Mutations in a minibinder against a Leptospira polyketide cyclase/dehydrase protein

The target was a Leptospira protein annotated as polyketide cyclase/dehydrase and lipid transport.

Target sequence: MITTTVTFLVSYSLDDAFRFVADFRNLVYWGDRISNISPIPSRNGSHFPVYELLYSFGPFRLKANYFAKEWIPNSRMIMEIHNSFIDQRDIYTFQTSSRGTKITFTNHSKLKYPYHFGEWAFASRIRERIYKEMRQLQNCLYRDGSSSPKHFQIIRI

Starting binder: GFSLYARFVWPNGSVFEGIYTLDGDDDDEDAQLDSIYDMIVEHYNLSPEDQEELRRQMDDARRQR

Predicted structure:
């Protein structure tokens, strides 16, 4: 199982940041390789939102359902994707900060048999995608479109 | 396997930080480190000086295993 955790600050209030992220139609602005997003009606007895995502994958277009397992307004969402290739779980956590909102995102990804071939190669692509997507999300929720960091640190822990 | 902590700070005060877990043997880890390096250079629009510094920090992390 591959786990990636990212924490970042945005300048929007907690309510505004949550509202933007929780409307997953906004994935067109910060998601990678997503060509269409459509909300889907929930099953009877369920009030959790579901979105159909359409991805471009080489010569194929792939559909996936992005559905909520937990939904606590202004606090936390757990979203999942399950298909024949991969199980993914996305955990979004929102906390008030003195200058906006602190967002923590964790992705758990597990490749299914027989697609575990080259799992570490897929791991690097998943991590690359998540860092790209979270940086794009931060840009959507920050006024300044700064293109370069002024400081950075990478260390082994 | 091992883990990396990454932290980036922009002039506007924004901070981006994350933890990467690298899997597999030493060759797999080296490929993952190179992929991370390439992603940061491409998406963060780093200057040549910052690209050299990023490479230096990634090499230091590589040597500590």
């Amino acid at each position: 199982m591959i786990t990636t955790t990212v924490t970042f600050l945005v300048s929007y209030s907690l309510d505004d940041a949550f509202r933007f992220v929780a409307d997953f139609r906004n994935l067109v602005y910060w998601g990678d390789r997503i060509s269409n997003i459509s909300p889907i009606p929930s099953r009877n007895g369920s009030h959790f939102p579901v979105y159909e995502l359409l991805y471009s994958f080489g010569p194929f277009r792939l559909k996936a359902n992005y559905f909520a397992k937990e939904w606590i307004p202004n606090s936390r969402m757990i979203m999942e994707i399950h298909n024949s290739f991969i199980d993914q779980r996305d955990i979004y956590t929102f906390q008030t900060s003195s200058r906006g909102t602190k967002i923590t995102f964790t992705n758990h990804s597990k490749l299914k048999y027989p697609y575990h071939f080259g799992e570490w190669a897929f791991a690097s692509r998943i991590r690359e995608r998540i860092y790209k997507e979270m940086r794009q999300l931060q840009n959507c929720l920050y006024r300044d479109g700064s293109s370069s960091p002024k400081h950075f640190q990478i260390i082994r822990i | 396997g091992f883990s990396l902590y990454a932290r980036f700070v922009w002039p506007n005060g924004s901070v981006f930080e994350g933890i990467y877990t690298l899997d597999g043997d030493d060759d797999d880890e080296d490929a993952q480190l190179d992929s991370i390096y390439d992603m940061i250079v491409e998406h963060y629009n780093l200057s040549p000086e910052d690209q050299e510094e990023l490479r230096r920090q990634m090499d230091d992390a590589r040597r500590q295993r």

All structures and binding changes came from a model's prediction and assessment of each interface, and none was measured.

The first design combined E17L and Y20L, and it ranked lower than the starting binder, which remained the baseline. In the binder's second strand, Glu17 had paired its backbone with target Thr7, while Tyr20 lay against target Tyr131. Leucine may replace that aromatic contact poorly, but the variant could not be placed reliably and the mutations were not tested separately.

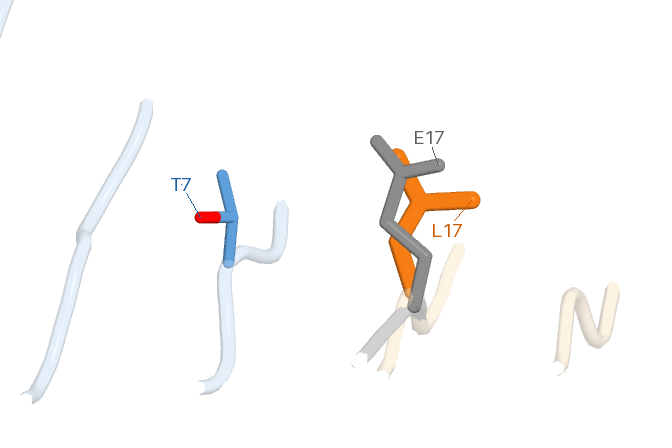
E17L beside target Thr7, with the old side chain gray, the new one orange and target residues blue. These views use one predicted model apiece and draw its polar contacts as dashes; the text follows the consensus of the predictions, so the two can differ.

L54F was predicted to impair binding. Leu54, in the binder's second helix, had rested against target Phe152 and Ile154, and with phenylalanine the binding mode became uncertain. Since both residues are hydrophobic, the larger, rigid ring probably fitted the space less well.

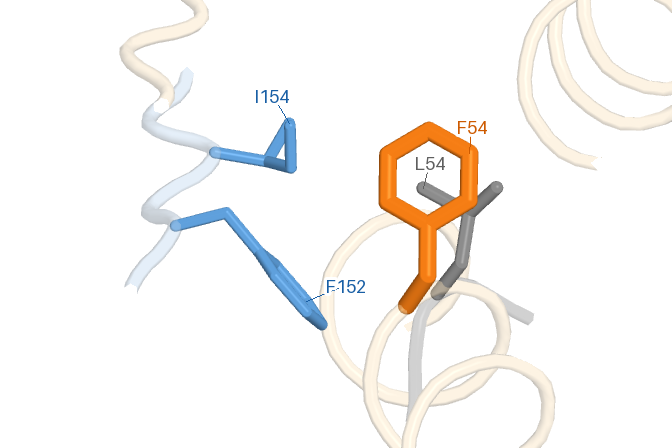
L54F with target Phe152 and Ile154.

With L46E and E53L, the design came out behind in the prediction. Binder loop residue Leu46 had touched target Pro149, and Glu53 in the second helix had touched target Phe152. No dependable complex emerged, although a charge beside the nonpolar proline ring is one plausible cost.

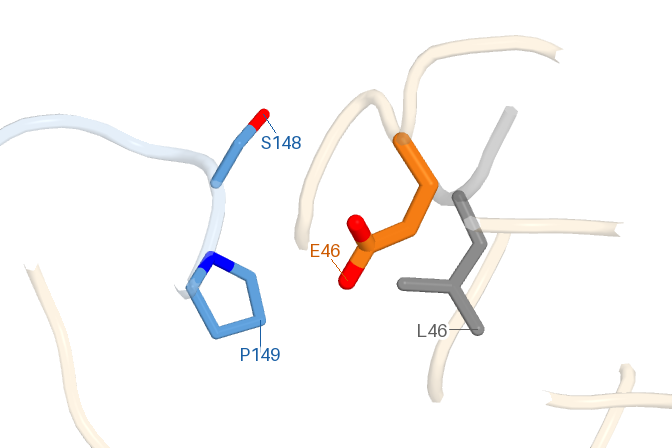
L46E near target Ser148 and Pro149.

The pair F8L and V9Q ranked lower. In the binder's first strand, Phe8 had contacted target Pro149 and Phe152, while Val9 made backbone hydrogen bonds to target Lys150 and His151. Leucine might cover less of this surface, but the new arrangement was too uncertain to tell.

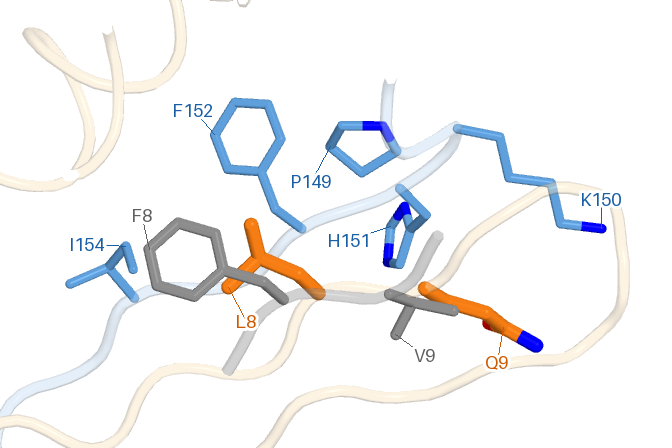
F8L and V9Q with target Pro149 through Phe152 and Ile154.

A31G and S35N, in the binder's first helix, left predicted binding essentially unchanged. Position 31 had no consistent target contact before or after. Asn35 settled against target Glu128, which serine had only grazed, while the backbone of binder Asn45 lost a hydrogen bond to target Ser148. Neither mutation was kept.

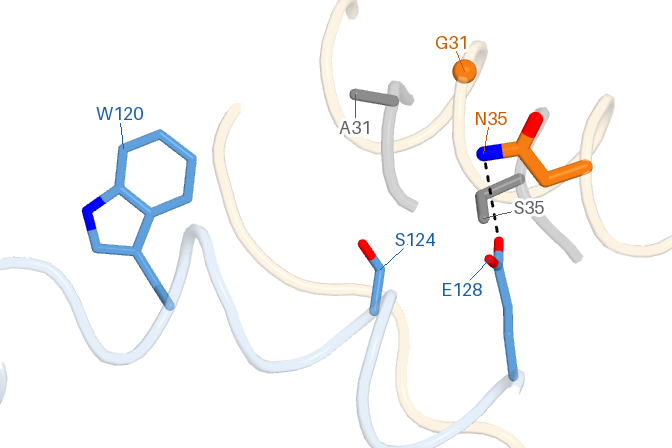
A31G and S35N with target Trp120, Ser124 and Glu128.

Together, F8M and I19N were predicted to impair binding. They removed the binder ring lying against target Pro149 and Phe152, along with a second-strand isoleucine that touched target Ile157 and paired through its backbone with target Thr5. Poorer hydrophobic packing is a reasonable guess, though no trustworthy structure was available to check it.

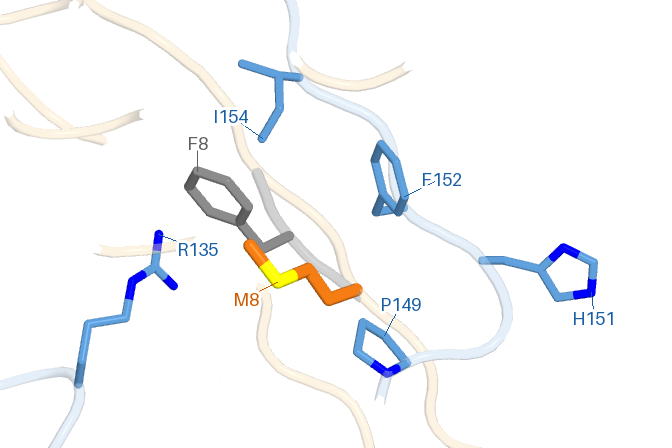
F8M among target Arg135, Pro149, His151, Phe152 and Ile154.

A design carrying F16Y and G18A in the second strand ranked about level with the baseline and was set aside. Binder Phe16 had nestled among target Val6, Phe8, Met134, Arg135 and Gln138. Tyrosine retained only Gln138 but added a hydrogen bond to it, perhaps offsetting the lost packing. Binder Ala18, like the glycine, merely brushed the target.

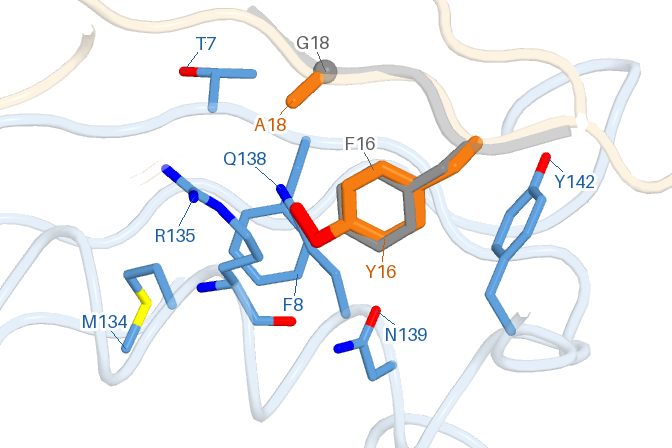
F16Y and G18A near target Phe8, Met134, Arg135 and Gln138, with the old binder laid onto the new pose.

Y5E with V9W came out behind in the prediction. Both first-strand positions had made backbone hydrogen bonds to the target, and binder Tyr5 also lay across target Ile155 and Ile157. Glutamate may suit those isoleucines poorly, or tryptophan may crowd the paired strands. The model settled on no clear arrangement.

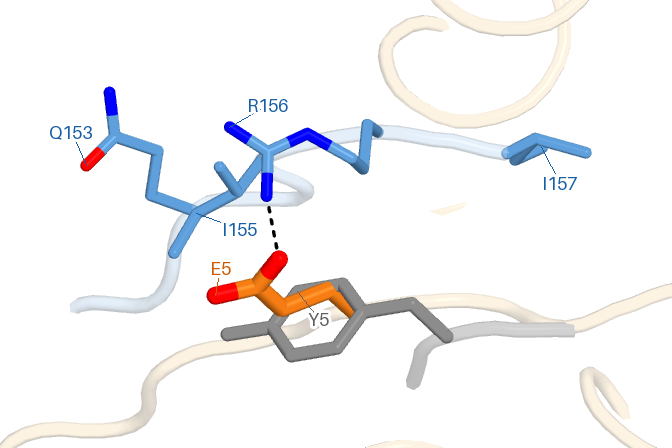
Y5E with target Gln153, Ile155, Arg156 and Ile157.

Combining Y5F and R7W gave a design that ranked lower. Binder Tyr5 and Arg7 had paired through their backbones with target Ile155 and Gln153, respectively. Either replacement could in principle keep those bonds, and with the variant's placement unresolved, the contacts did not explain the result.

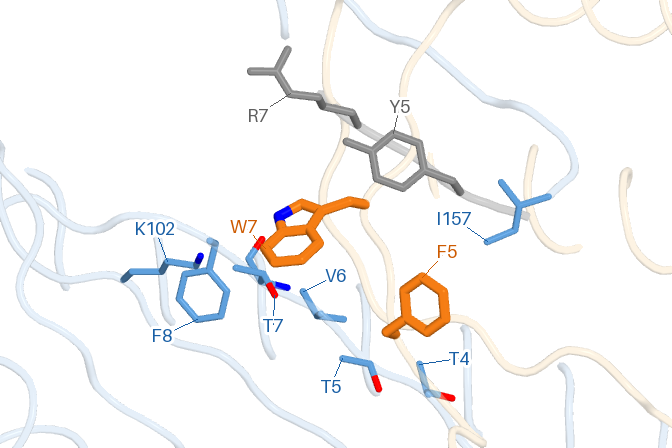
Y5F and R7W with target Thr4 through Phe8, Lys102 and Ile157, with the variant laid onto the earlier pose.

R7K and G18A were predicted to improve binding greatly, and this design became the baseline. Binder Lys7 kept the backbone bond to target Gln153, Ala18 still only skimmed the target strand around Val6, and binder Gln57 gained contact with target Ile154. These modest shifts did not account for so large a gain. G18A had brought no net benefit alongside F16Y, but neither of the present mutations was tested alone.

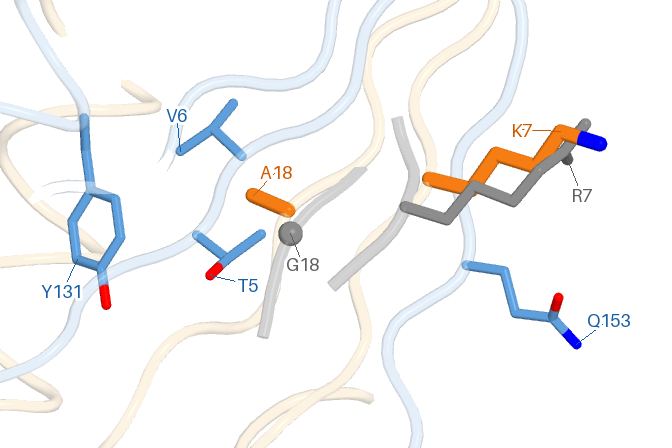
R7K and G18A with target Thr5, Val6, Tyr131 and Gln153.

Y44N came out ahead in the prediction and was carried forward. Tyr44, at the end of the binder's first helix, had leaned on target Arg135 and Pro149. Asparagine kept the proline contact and a backbone hydrogen bond to target Ser148, and added a hydrogen bond to target Tyr131. Its compact amide may suit the tyrosine hydroxyl, although the second strand also adjusted: binder Phe16 gained contact with Tyr131, binder Tyr20 lost it, and binder Ile19 gained a backbone bond to target Thr5.

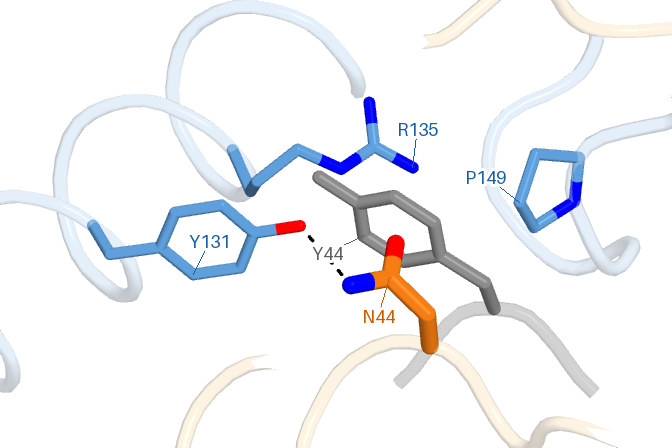
Y44N with target Tyr131, Arg135 and Pro149.

E42Q made no appreciable difference to the ranking and was not retained. Glu42, in the binder's first helix, had been close to the like charge of target Glu128. Glutamine removed that pairing but hardly reached the target, and binder Ala31 lost contact with target Trp120. The repulsion may have cost little to begin with.

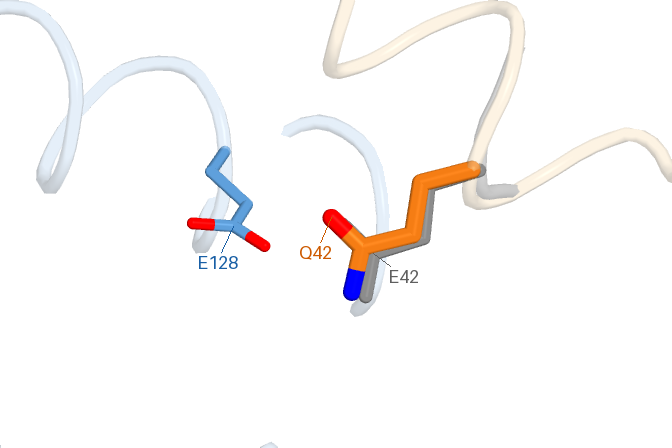
E42Q beside target Glu128.

The design with E17R and E53G ranked far lower. Binder Glu17 had paired with target Thr7, and binder Glu53 had rested on target Phe152. Arginine reversed a charge on the pairing strand, while glycine removed a contacting side chain and may have loosened the second helix. Neither explanation could be checked, as the complex was poorly defined.

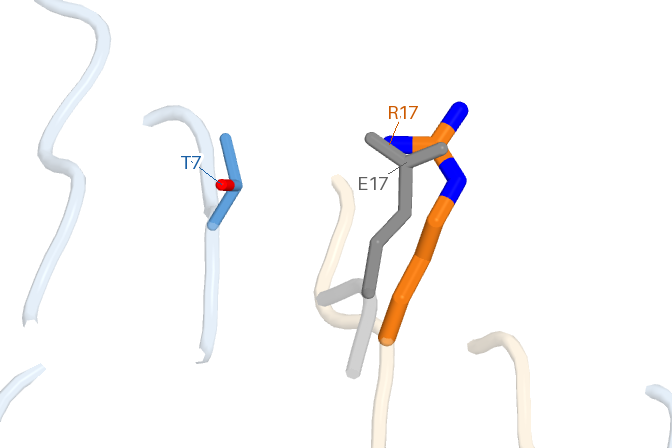
E17R beside target Thr7.

F16M and Y20W came out far ahead in the prediction, and both joined the baseline. Binder Met16 kept the phenylalanine's contacts with target Val6, Phe8, Tyr131, Met134 and Arg135, and also reached Gln138. Binder Trp20 retained target Thr4 and Arg127 and added Tyr131, while neighboring binder Thr21 gained hydrogen bonds to the backbone of target Thr3. A flexible chain and a broader ring plausibly filled the space between the target's strand and helix more fully, though their separate contributions remained unknown.

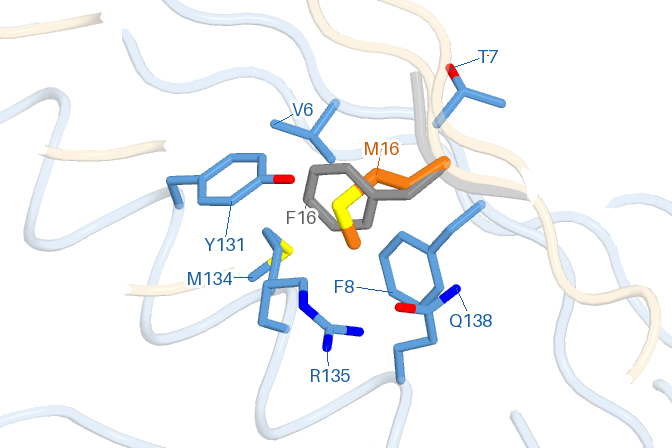
F16M among target Val6, Phe8, Tyr131, Met134, Arg135 and Gln138.

M39V and N44S were predicted to impair binding severely. Both shortened side chains in the binder's first helix. Met39 had spanned target Arg127, Glu128 and Tyr131, and valine no longer reached Arg127. Ser44 kept the hydrogen bond to Tyr131 but lost asparagine's bond to target Arg135 and its packing against Tyr131 and Pro149. Reach therefore seemed important at one or both positions.

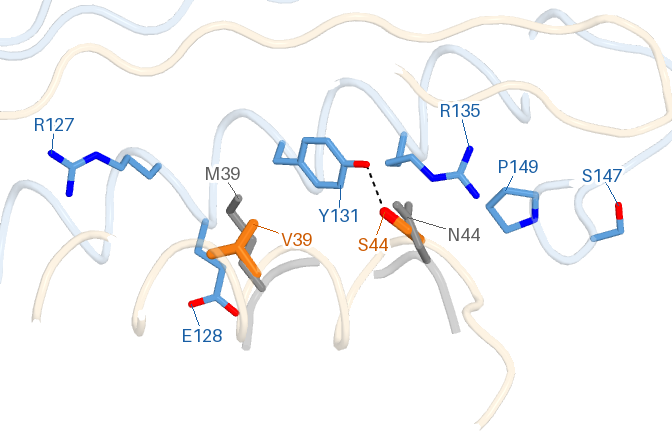
M39V and N44S with target Arg127, Glu128, Tyr131, Arg135 and Pro149.

With V9M and I19V, the prediction came out roughly even, and the baseline stood. Both binder positions kept their backbone bonds, to target Lys150 and His151 and to target Thr5, respectively. Val19 gave up contact with target Ile157, suggesting that strand pairing mattered more here than that side-chain contact.

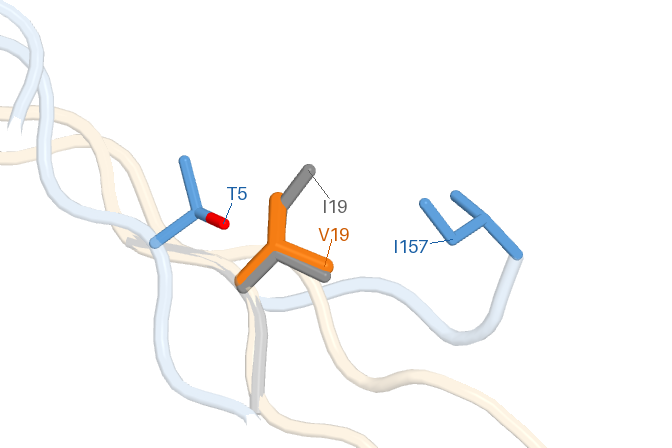
I19V with target Thr5 and Ile157.

L4E ranked lower. Leu4, in the binder's first strand, had lain against target Ile154. Glutamate kept that contact and reached target Arg156 without forming a salt bridge. Elsewhere, binder Leu22 and Asp23 gained contacts, while binder Thr21 and Gln64 lost some. A carboxylate was probably a poorer neighbor for the target isoleucine.

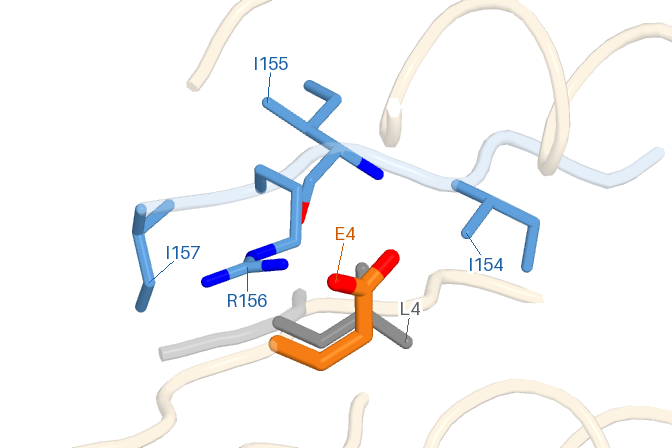
L4E with target Ile154 through Ile157.

N12F came out far behind in the prediction. Asn12, in the loop joining the binder's strands, had touched target Tyr142 and hydrogen-bonded to the backbone of target Asp144. The variant had no convincing bound position. A phenyl ring cannot make that bond, and the loop may also have relied on asparagine's ease in forming turns.

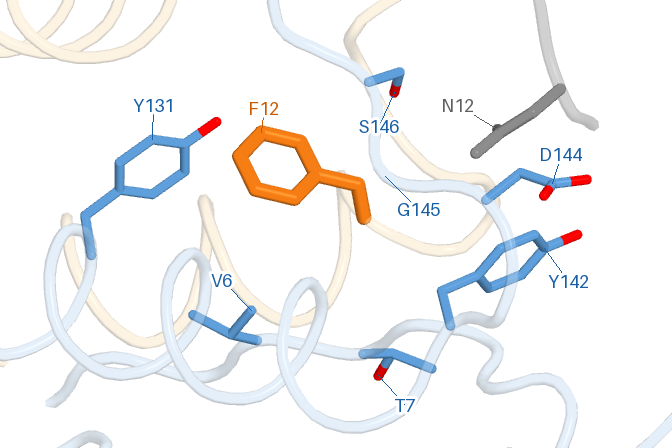
N12F with target Tyr142 and Asp144 through Ser146, with the variant laid onto the earlier pose.

The best design overall carried R7K, F16M, G18A, Y20W and Y44N. It ranked far higher than the start, and its interface was predicted with confidence.

Final binder: GFSLYAKFVWPNGSVMEAIWTLDGDDDDEDAQLDSIYDMIVEHNNLSPEDQEELRRQMDDARRQR

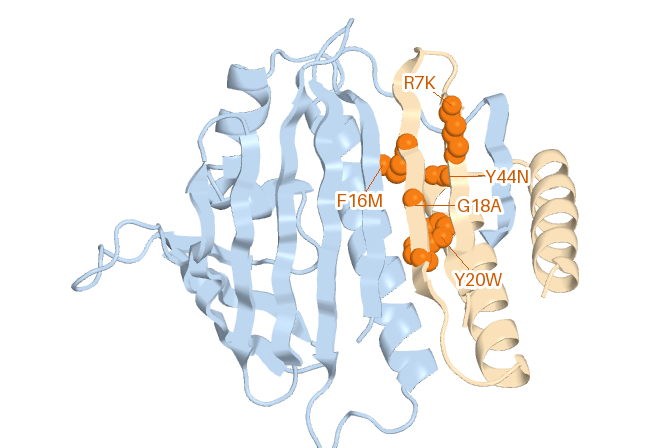
The final complex, with the target pale blue, the binder pale orange and side chains that differ from the start as orange spheres.

The predictions favored a binder that paired its first strand with target Lys150 through Ile157 and its second with target Thr3 through Leu9. Along the former stretch, the preferred binder had leucines at 4 and 54 against target Ile154, and aromatic rings at 5 and 8, although those rings were replaced only in paired mutations. Between the target's strand and helix, the model favored flexible, hydrophobic Met16 together with broad, aromatic Trp20. Binder Lys7 and Ala18 were also favored jointly, for unclear reasons. Compact amides suited binder position 12, facing the backbone of target Asp144, and position 44, facing target Tyr131 and Arg135.

The clearest things to avoid in the predictions were an acid at binder position 4 and a phenyl ring at 12 or 54. Shortening positions 39 and 44 together was also disfavored, as was every pair of mutations that replaced binder Glu17 or Glu53.